# Reshaping a nanobody paratope against a bacterial amidohydrolase-related protein

## The starting design

The target was an amidohydrolase-related domain-containing protein from bacteria; the sequence shown may be only one domain of it. The binder was a nanobody of 118 residues, numbered here sequentially along the chain. Structures and outcomes alike were computed, not measured: a model's judgement of the interface, never an assay, decided how each variant fared.

Target sequence: MWKTAGDLGLIIELHIGSEYAAEASELASKYSEFTVLVDHMSEAKYGSGPEYCDVIRMSELENVYMKLSGLNHYADDAPFFESVAPFSRWVADAFGADRVVWGSGDPAIVDVHLEHWSEADRAKVKGDNLQKLLKF

Starting binder sequence: QVQLQESGGGLVQAGGSLRLSCAASGSISSIPAMGWYRQAPGKEREFVAAIIRNGSAMYADSVKGRFTISRDNAKNTVYLQMNSLKPEDTAVYYCAVHTGGKTWTDYWGQGTQVTVSS

In silico complex, binder last:
């Protein structure tokens, strides 16, 4: 499902499952002047190695950003969803601190999931990256 | 075109160890992820472990703590160190290369047999 960010410049937000990740990446590569923001870690099916790898493969495109969000789609262990942390860390490590944004909810979850990152890098995820995108 | 060559399988007694290797060769521009999968007789192929470019790894719950995946980016080679092997680990193990960029292709090895006797 495609979405345009409207007057926020050249930002496209995608709410897609990981089975569409290859198509989304082909389009992101073709429209490299757009920033593509993918929601909910692309809804990868937990426990599915190929779908996990499809999410990672999107990180090869510099204009693709990943939203760490939708944790309740992966597990039920609120409020921190620690059981998802291995996957969220893996996704975040693949995309890097400059291309990951926090999706919603308590930003303290970022501190749990990305405890191996510096405070400065976690701040990028918590808000700085999105702030930079919106000022274009 | 990418070719994968697995090695290191064999017969081992429960509690033992094996180390699998998989070298990728051919026209390879980018390998964001490499992994190991396995298929026991009569079962679907299942995920074992995967590793991304920077060394971060994911494991299936059934092997966590016993198996370690690693990769050598310069050699395009992925390894799987398998410790504390159990009969339930008996399977054909396949390495996989998941290429990235504009177009994606998955490459699979021919598989290497691991048999764990009780």

The modelled binder lay mainly across helical surface of the target. Three regions met it. In CDR1, Ser30 hydrogen-bonded to the target's Glu60, Pro32 rested on the same residue, and Ala33 touched Cys53. In CDR2, Ala50, Ile52 and Met58 gathered around the target's Trp90, while Arg53 formed a salt bridge with Glu60. In CDR3, Trp104 covered Ala21, Ala22, Ser25, Asp54, Arg57 and Met58 of the target, and Asp106 paired with Arg57. Each trial below altered the best sequence found up to that point, called the parent sequence.

## Trial 1: T105I

Under T105I, the predicted affinity of this binder moved sharply downward, and the mutation was dropped. Thr105, in CDR3, had made a hydrogen bond from its backbone to the target's Arg57. The model could not place the isoleucine variant reliably, so no new contacts can be read. The lost contact does not explain the result, since isoleucine also has a backbone; the exchange of a polar side chain for a greasy one may have mattered.

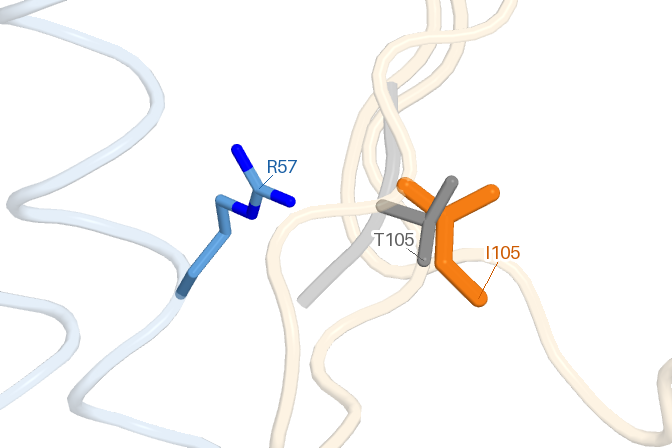
T105I near the target's Arg57, with the old side chain gray, the new one orange and the target blue; the variant is laid onto the earlier design's pose. Here and below, any dashes link polar atoms that lie close in one sampled model; the text goes by what most predictions agree on, which may be fewer bonds.

## Trial 2: M58T, T99Q and G101Y

Together, M58T, T99Q and G101Y yielded a binder predicted to grip the target far less firmly than the parent sequence, which stayed as it was. Met58, in CDR2, had lain against the target's Tyr52, Pro86 and Trp90. In CDR3, Thr99 had offered a backbone hydrogen bond to Arg57, and Gly101 had only grazed the surface. The variant had no dependable pose. Threonine is shorter and more polar than methionine, which probably suits that greasy patch less, but the three effects cannot be separated.

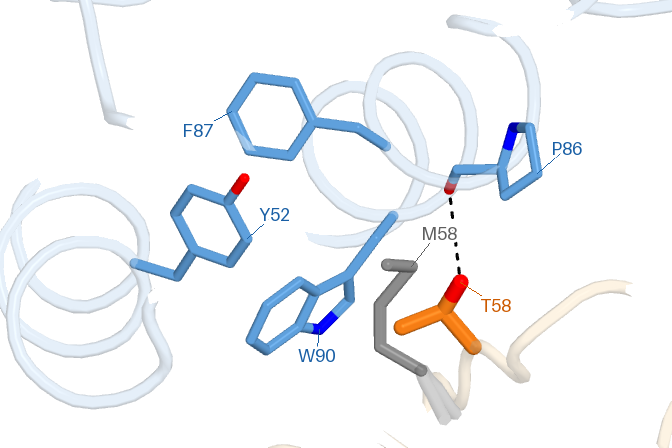
M58T beside the target's Tyr52, Pro86, Phe87 and Trp90.

## Trial 3: P32F

The P32F variant showed better predicted binding and became the parent sequence. Pro32, in CDR1, had touched only the target's Glu60. Phe32 reached Ile56, Arg57 and Glu60. The gain came despite the loss of Ser30's hydrogen bond to Glu60, and of contacts from Ala33 to Cys53 and Phe47 to Gly49. A likely reason is that the larger aromatic ring covered more of the target, including the apolar Ile56.

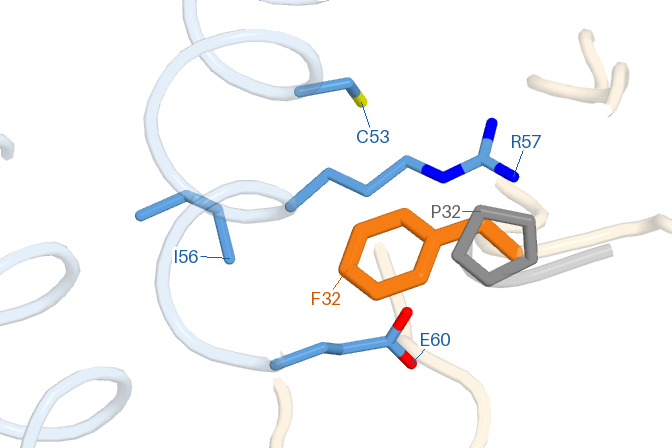
P32F beside the target's Cys53, Ile56, Arg57 and Glu60, with the old binder laid onto the new pose.

## Trial 4: F32L, I52V and R53F

Summary for F32L, I52V and R53F and predicted binding to the target: direction, steeply downward. The parent sequence was kept. Phe32 had covered Ile56, Arg57 and Glu60 of the target; Ile52, in CDR2, had touched Ile56 and Trp90; and neighbouring Arg53 had held its salt bridge with Glu60. The triple variant gave no trustworthy pose. All three mutations removed something, either side-chain bulk or a positive charge facing an acid, and the trial cannot say which loss weighed most.

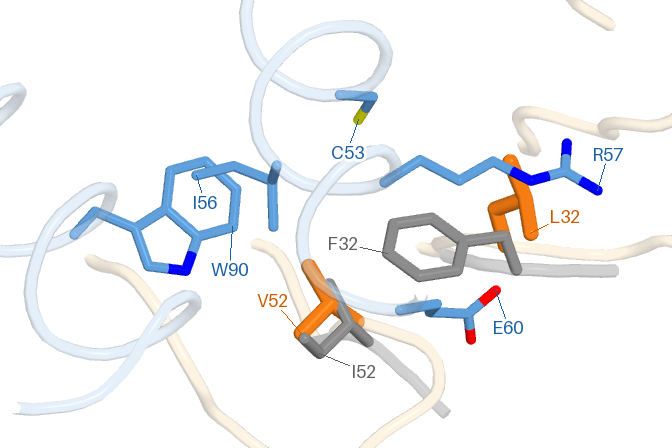
F32L and I52V near the target's Cys53, Ile56, Arg57, Glu60 and Trp90, with the variant laid onto the earlier design's pose.

## Trial 5: A33L, A50P and W104F

A33L, A50P and W104F were scored together; the computed verdict was beneficial, and all three entered the parent sequence. Leu33, in CDR1, now sat against the target's Cys53 and Ile56, where alanine had made slight contact with Cys53 alone. Pro50 kept the contact with Trp90, and Phe104 kept every contact of the tryptophan it replaced. Arg53 lost its salt bridge with Glu60. Leucine's added greasy surface is a plausible contributor, though no single mutation can claim the gain.

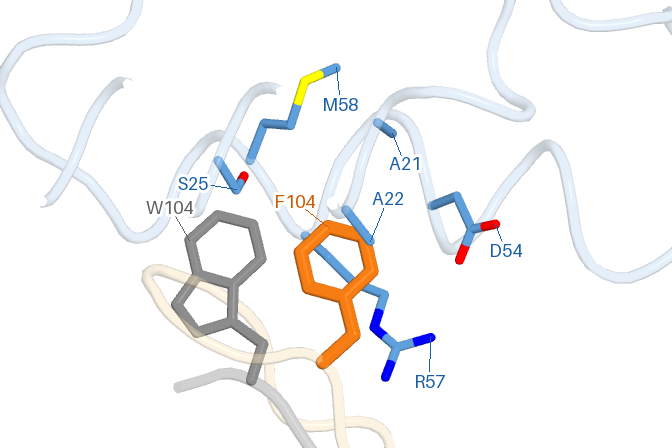
W104F against the target's Ala21, Ala22, Ser25, Asp54, Arg57 and Met58, with the old binder laid onto the new pose.

## Trial 6: I52W and G101H

Under I52W and G101H, the predicted affinity of this binder fell a long way, and neither mutation was kept. Ile52 had nestled against the target's Trp90, Asp93 and Ala94. Gly101 had made backbone hydrogen bonds to Ser25 and Arg57. No reliable arrangement emerged for the variant. Both replacements were much larger than the originals, so crowding is a reasonable suspicion, but the pair was not tested apart.

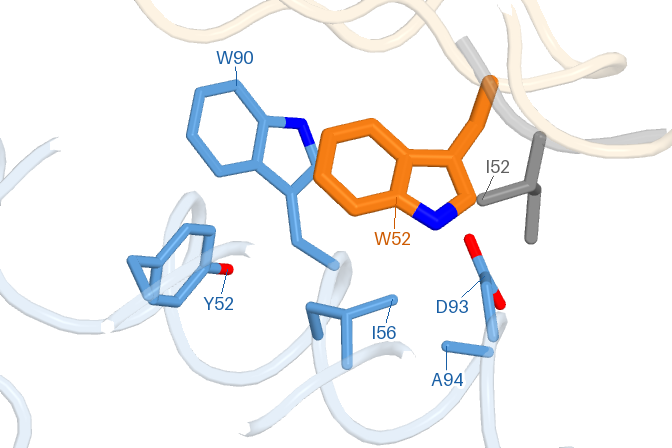
I52W near the target's Tyr52, Ile56, Trp90, Asp93 and Ala94.

## Trial 7: A57V

A57V yielded a binder predicted to grip the target about as firmly as the parent sequence, which was left unchanged. Residue 57, in CDR2, lay at the edge of the interface, brushing the target's Trp90 as alanine and as valine alike. Elsewhere Arg53 regained its salt bridge with Glu60, while Gly100 lost a backbone hydrogen bond to that same residue. The small change in size at a marginal position probably had little to act on.

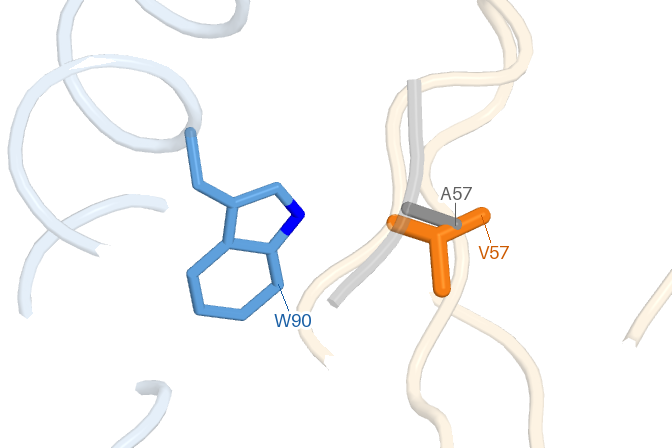
A57V beside the target's Trp90.

## Trial 8: F104L

The F104L variant showed poorer predicted binding, and Phe104 was retained. Leu104 still touched the target's Ala21, Ala22, Ser25 and Arg57 but lost Asp54. Arg53 again recovered its salt bridge with Glu60, yet this did not offset the decline. Since most local contacts survived, the likely difference lies in the side chain itself: leucine is smaller than phenylalanine and has no aromatic ring.

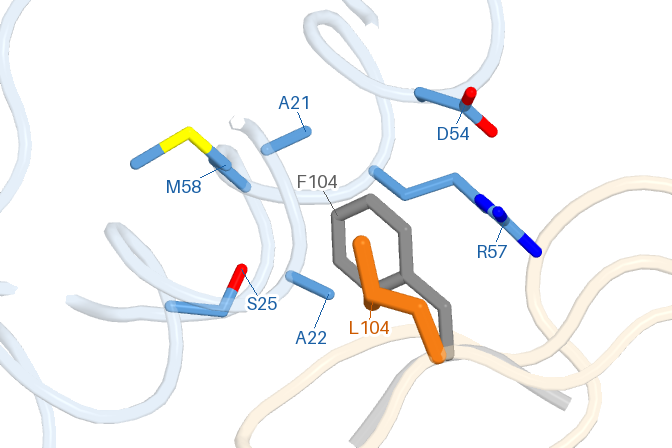
F104L against the target's Ala21, Ala22, Ser25, Asp54, Arg57 and Met58.

## Trial 9: N54L and G101F

Summary for N54L and G101F and predicted binding to the target: direction, strongly downward. Both were discarded. Asn54, in CDR2, had made only slight contact with the target's Asp93, and Leu54 made none that lasted. Phe101 gained contacts with Ser29, Glu60 and Leu61, but the glycine's backbone hydrogen bonds to Ser25 and Arg57 disappeared. The new contacts evidently did not compensate; the bulk of phenylalanine may have disturbed the loop, though N54L shares the doubt.

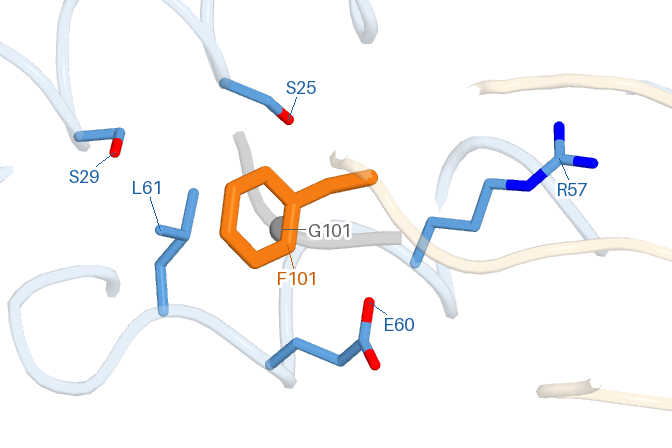
G101F near the target's Ser25, Ser29, Arg57, Glu60 and Leu61.

## Trial 10: P50A and T99I

P50A and T99I were scored together; the computed verdict was beneficial, and both were carried forward. Position 50 thus returned to its original alanine and still touched the target's Trp90. Ile99 kept the backbone hydrogen bond to Arg57 that Thr99 had made. Nearby, Leu33 gained contact with Trp90, and the side chain of Asn54 now hydrogen-bonded to the backbone of Asp93. The direct contacts of the two mutated residues did not change, so they do not explain the improvement.

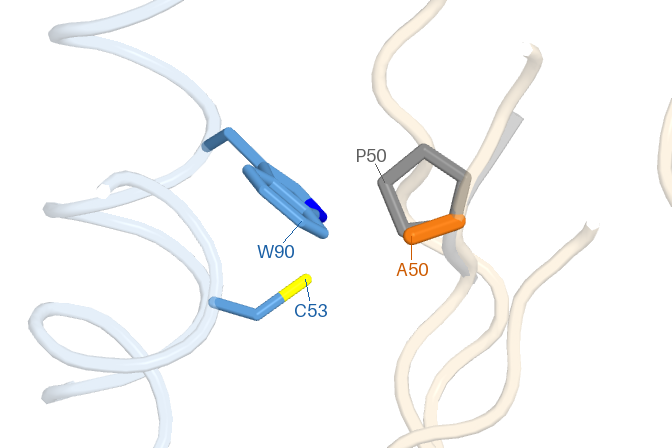
P50A beside the target's Cys53 and Trp90.

## Trial 11: N54G

Under N54G, the predicted affinity of this binder hardly moved, and the parent sequence kept its asparagine. Glycine has no side chain to replace the hydrogen bond from Asn54 to the backbone of the target's Asp93, and no steady contact took its place. That bond therefore seems to have contributed little to the computed result, perhaps because one polar contact counts for little in an interface this broad.

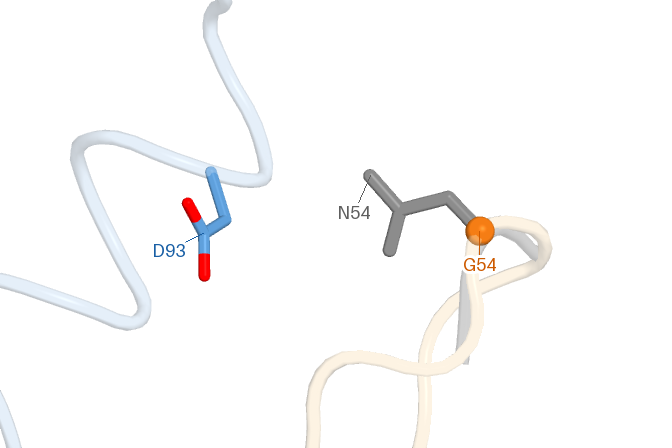
N54G near the target's Asp93.

## Trial 12: F32T

F32T yielded a binder predicted to grip the target less firmly than the parent sequence, so Phe32 stayed. The phenylalanine had rested on Ile56, Glu60 and Ala94 of the target. Thr32 kept Glu60, adding a hydrogen bond to it, but lost both apolar neighbours. The backbone hydrogen bond from Thr105 to Arg57 also vanished. The polar gain probably did not repay the loss of a large aromatic side chain.

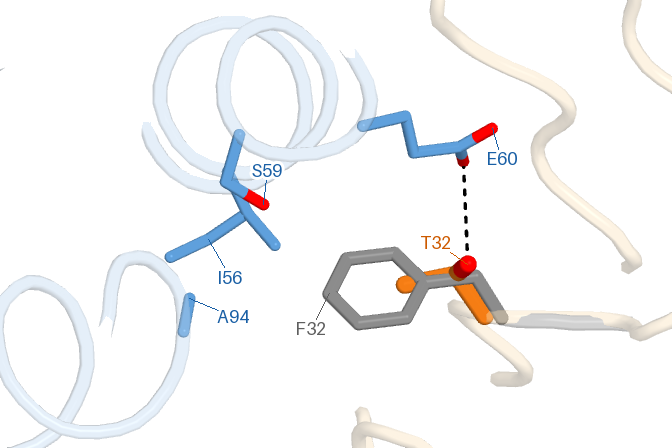
F32T beside the target's Ile56, Ser59, Glu60 and Ala94.

## Trial 13: F32R and L33D

The F32R and L33D variant showed much poorer predicted binding, and both mutations were rejected. Phe32 had covered Ile56, Glu60 and Ala94 of the target, while Leu33 had touched Cys53, Ile56 and Trp90. The double variant could not be placed with confidence. Charged side chains are costly to bury against greasy neighbours, which may account for the fall, even though Arg32 might have been expected to favour nearby Glu60.

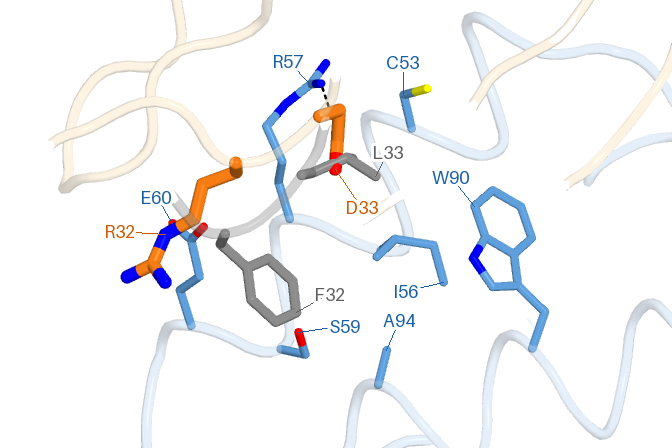
L33D and F32R near the target's Cys53, Ile56, Arg57, Ser59, Glu60, Trp90 and Ala94.

## Trial 14: D106P

Summary for D106P and predicted binding to the target: direction, downward by a large margin. Asp106 was kept. This CDR3 residue had formed a salt bridge with the target's Arg57; Pro106 made no lasting contact. His98 and Thr103 gained hydrogen bonds to Arg57, but these did not rescue the design. Proline carries no charge with which to answer the arginine, the simplest explanation for the loss.

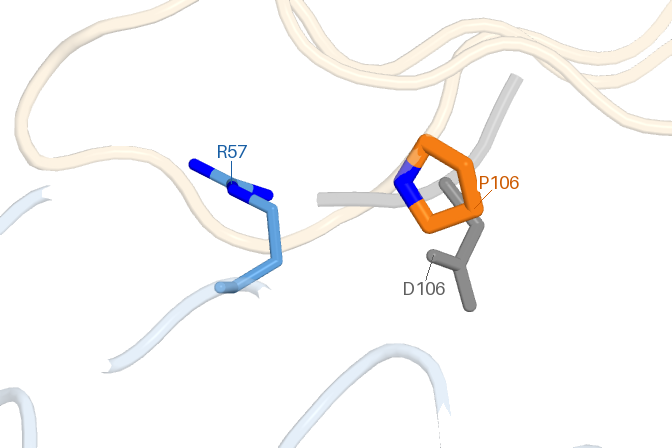
D106P near the target's Arg57.

## Trial 15: L33Y, G100L and F104A

L33Y, G100L and F104A were scored together; the computed verdict was severely detrimental, and the parent sequence stood. Leu33 had lain against Cys53, Ile56 and Trp90 of the target, Gly100 had made a backbone hydrogen bond to Glu60, and Phe104 had covered Ala21, Ala22, Ser25, Asp54 and Arg57. The variant's pose was too uncertain to interpret. Alanine gives up nearly all of phenylalanine's bulk, a probable part of the harm, but the other two changes may share it.

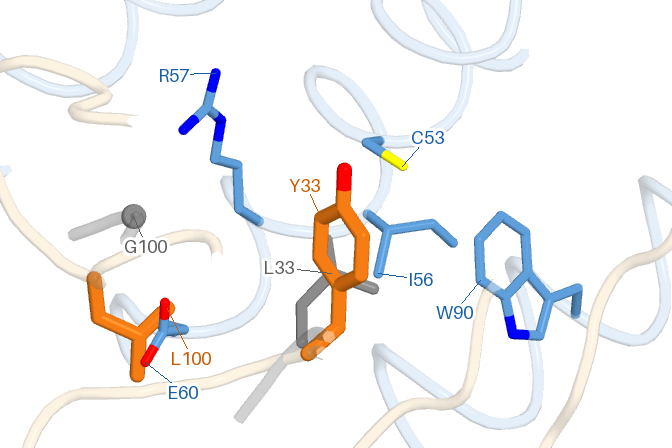
L33Y and G100L near the target's Cys53, Ile56, Arg57, Glu60 and Trp90, with the variant laid onto the earlier design's pose.

## Trial 16: L33D and I99V

Under L33D and I99V, the predicted affinity of this binder again dropped far, and neither mutation was kept. Leu33 had occupied its place against the target's Cys53, Ile56 and Trp90, and Ile99 had supplied its backbone hydrogen bond to Arg57. No dependable pose was found. Valine is a mild replacement for isoleucine, so the negative charge put in place of leucine is the likelier culprit, though not a proven one.

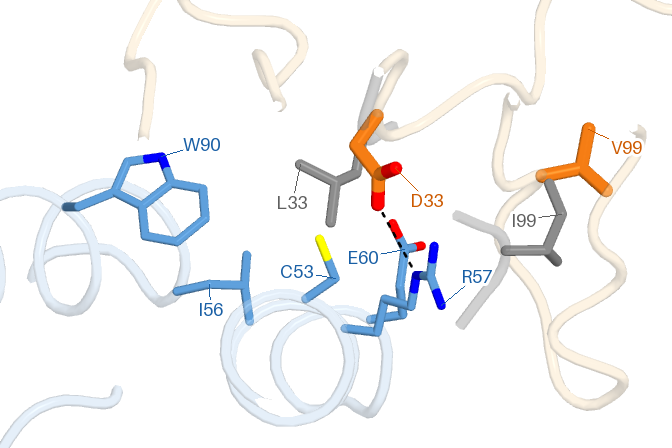
L33D and I99V near the target's Cys53, Ile56, Arg57, Glu60 and Trp90.

## Trial 17: L33W, M58A and G100N

Together, L33W, M58A and G100N yielded a binder predicted to grip the target far less firmly than the parent sequence, which was retained. Leu33 had touched Cys53, Ile56 and Trp90 of the target; Met58 had met Tyr52, Pro86, Phe87 and Trp90; and Gly100 had made its backbone hydrogen bond to Glu60. The variant could not be positioned reliably. Cutting methionine back to alanine removes much apolar surface, which may have hurt, but the blame remains shared.

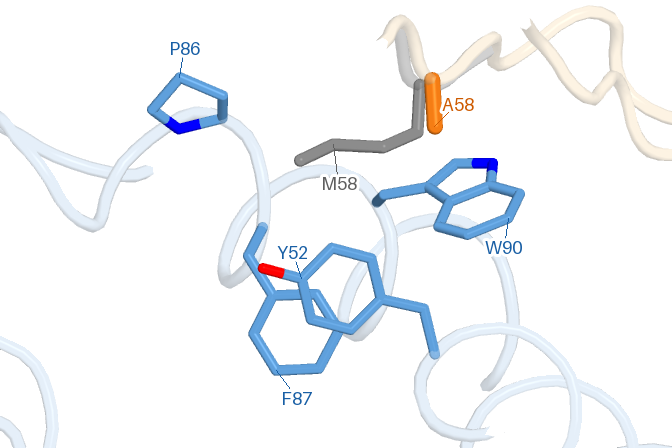
M58A beside the target's Tyr52, Pro86, Phe87 and Trp90, with the variant laid onto the earlier design's pose.

## Trial 18: A50F

The A50F variant showed poorer predicted binding, and Ala50 remained. Alanine had touched only the target's Trp90. Phe50 reached Gly49, Tyr52 and Cys53 as well, yet the computed outcome worsened. More contacts did not mean a better interface here; the much larger side chain may have strained a space that suited a compact one.

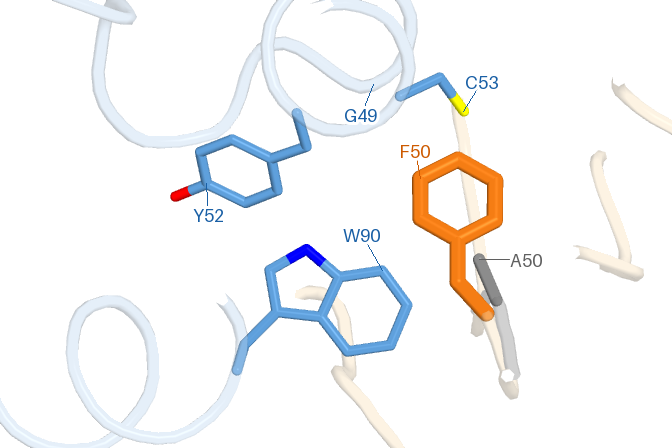
A50F near the target's Gly49, Tyr52, Cys53 and Trp90.

## The best design

The best design was the parent sequence reached in trial 10. It differed from the starting binder by P32F, A33L, T99I and W104F, and was predicted to bind far better, with a confidently modelled interface.

Final binder sequence: QVQLQESGGGLVQAGGSLRLSCAASGSISSIFLMGWYRQAPGKEREFVAAIIRNGSAMYADSVKGRFTISRDNAKNTVYLQMNSLKPEDTAVYYCAVHIGGKTFTDYWGQGTQVTVSS

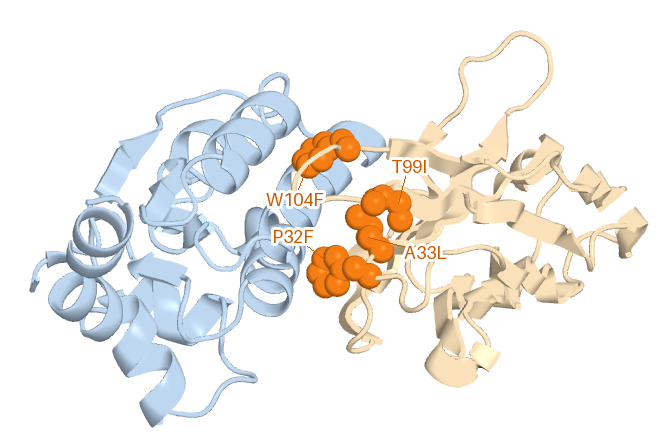
The whole final complex, with the target pale blue, the binder pale orange and the side chains that differ from the start shown as orange spheres.

## What this target wants from a binder

The predictions favor a broad apolar face with a few well-placed polar contacts. At position 32, a large aromatic side chain suits the target's Ile56 and Ala94: phenylalanine outdid both proline and threonine in single mutations. Leucine at 33 fits beside Cys53, Ile56 and Trp90. Aspartate, tyrosine and tryptophan there all appeared in failed combinations, so caution is warranted, though none was tested alone.

Position 104 calls for an aromatic residue over Ala21, Ala22 and Ser25. Phenylalanine served well and leucine alone was worse. Position 50 should stay small or compact beside Trp90, as phenylalanine weakened the prediction. Met58 and Ile52 are best left in place, though their replacements were tried only in company.

Among polar positions, Asp106 matters most clearly, because its negative charge answers Arg57. Thr105 also tolerated its one replacement badly, for reasons the contacts leave open. The glycines at 100 and 101 are best not enlarged, again on combined evidence only. By contrast, the Arg53 salt bridge with Glu60 came and went without tracking the outcome, and the Asn54 hydrogen bond proved dispensable. The predictions therefore favor securing the apolar face and the Asp106 pairing before pursuing extra polar contacts at the edge.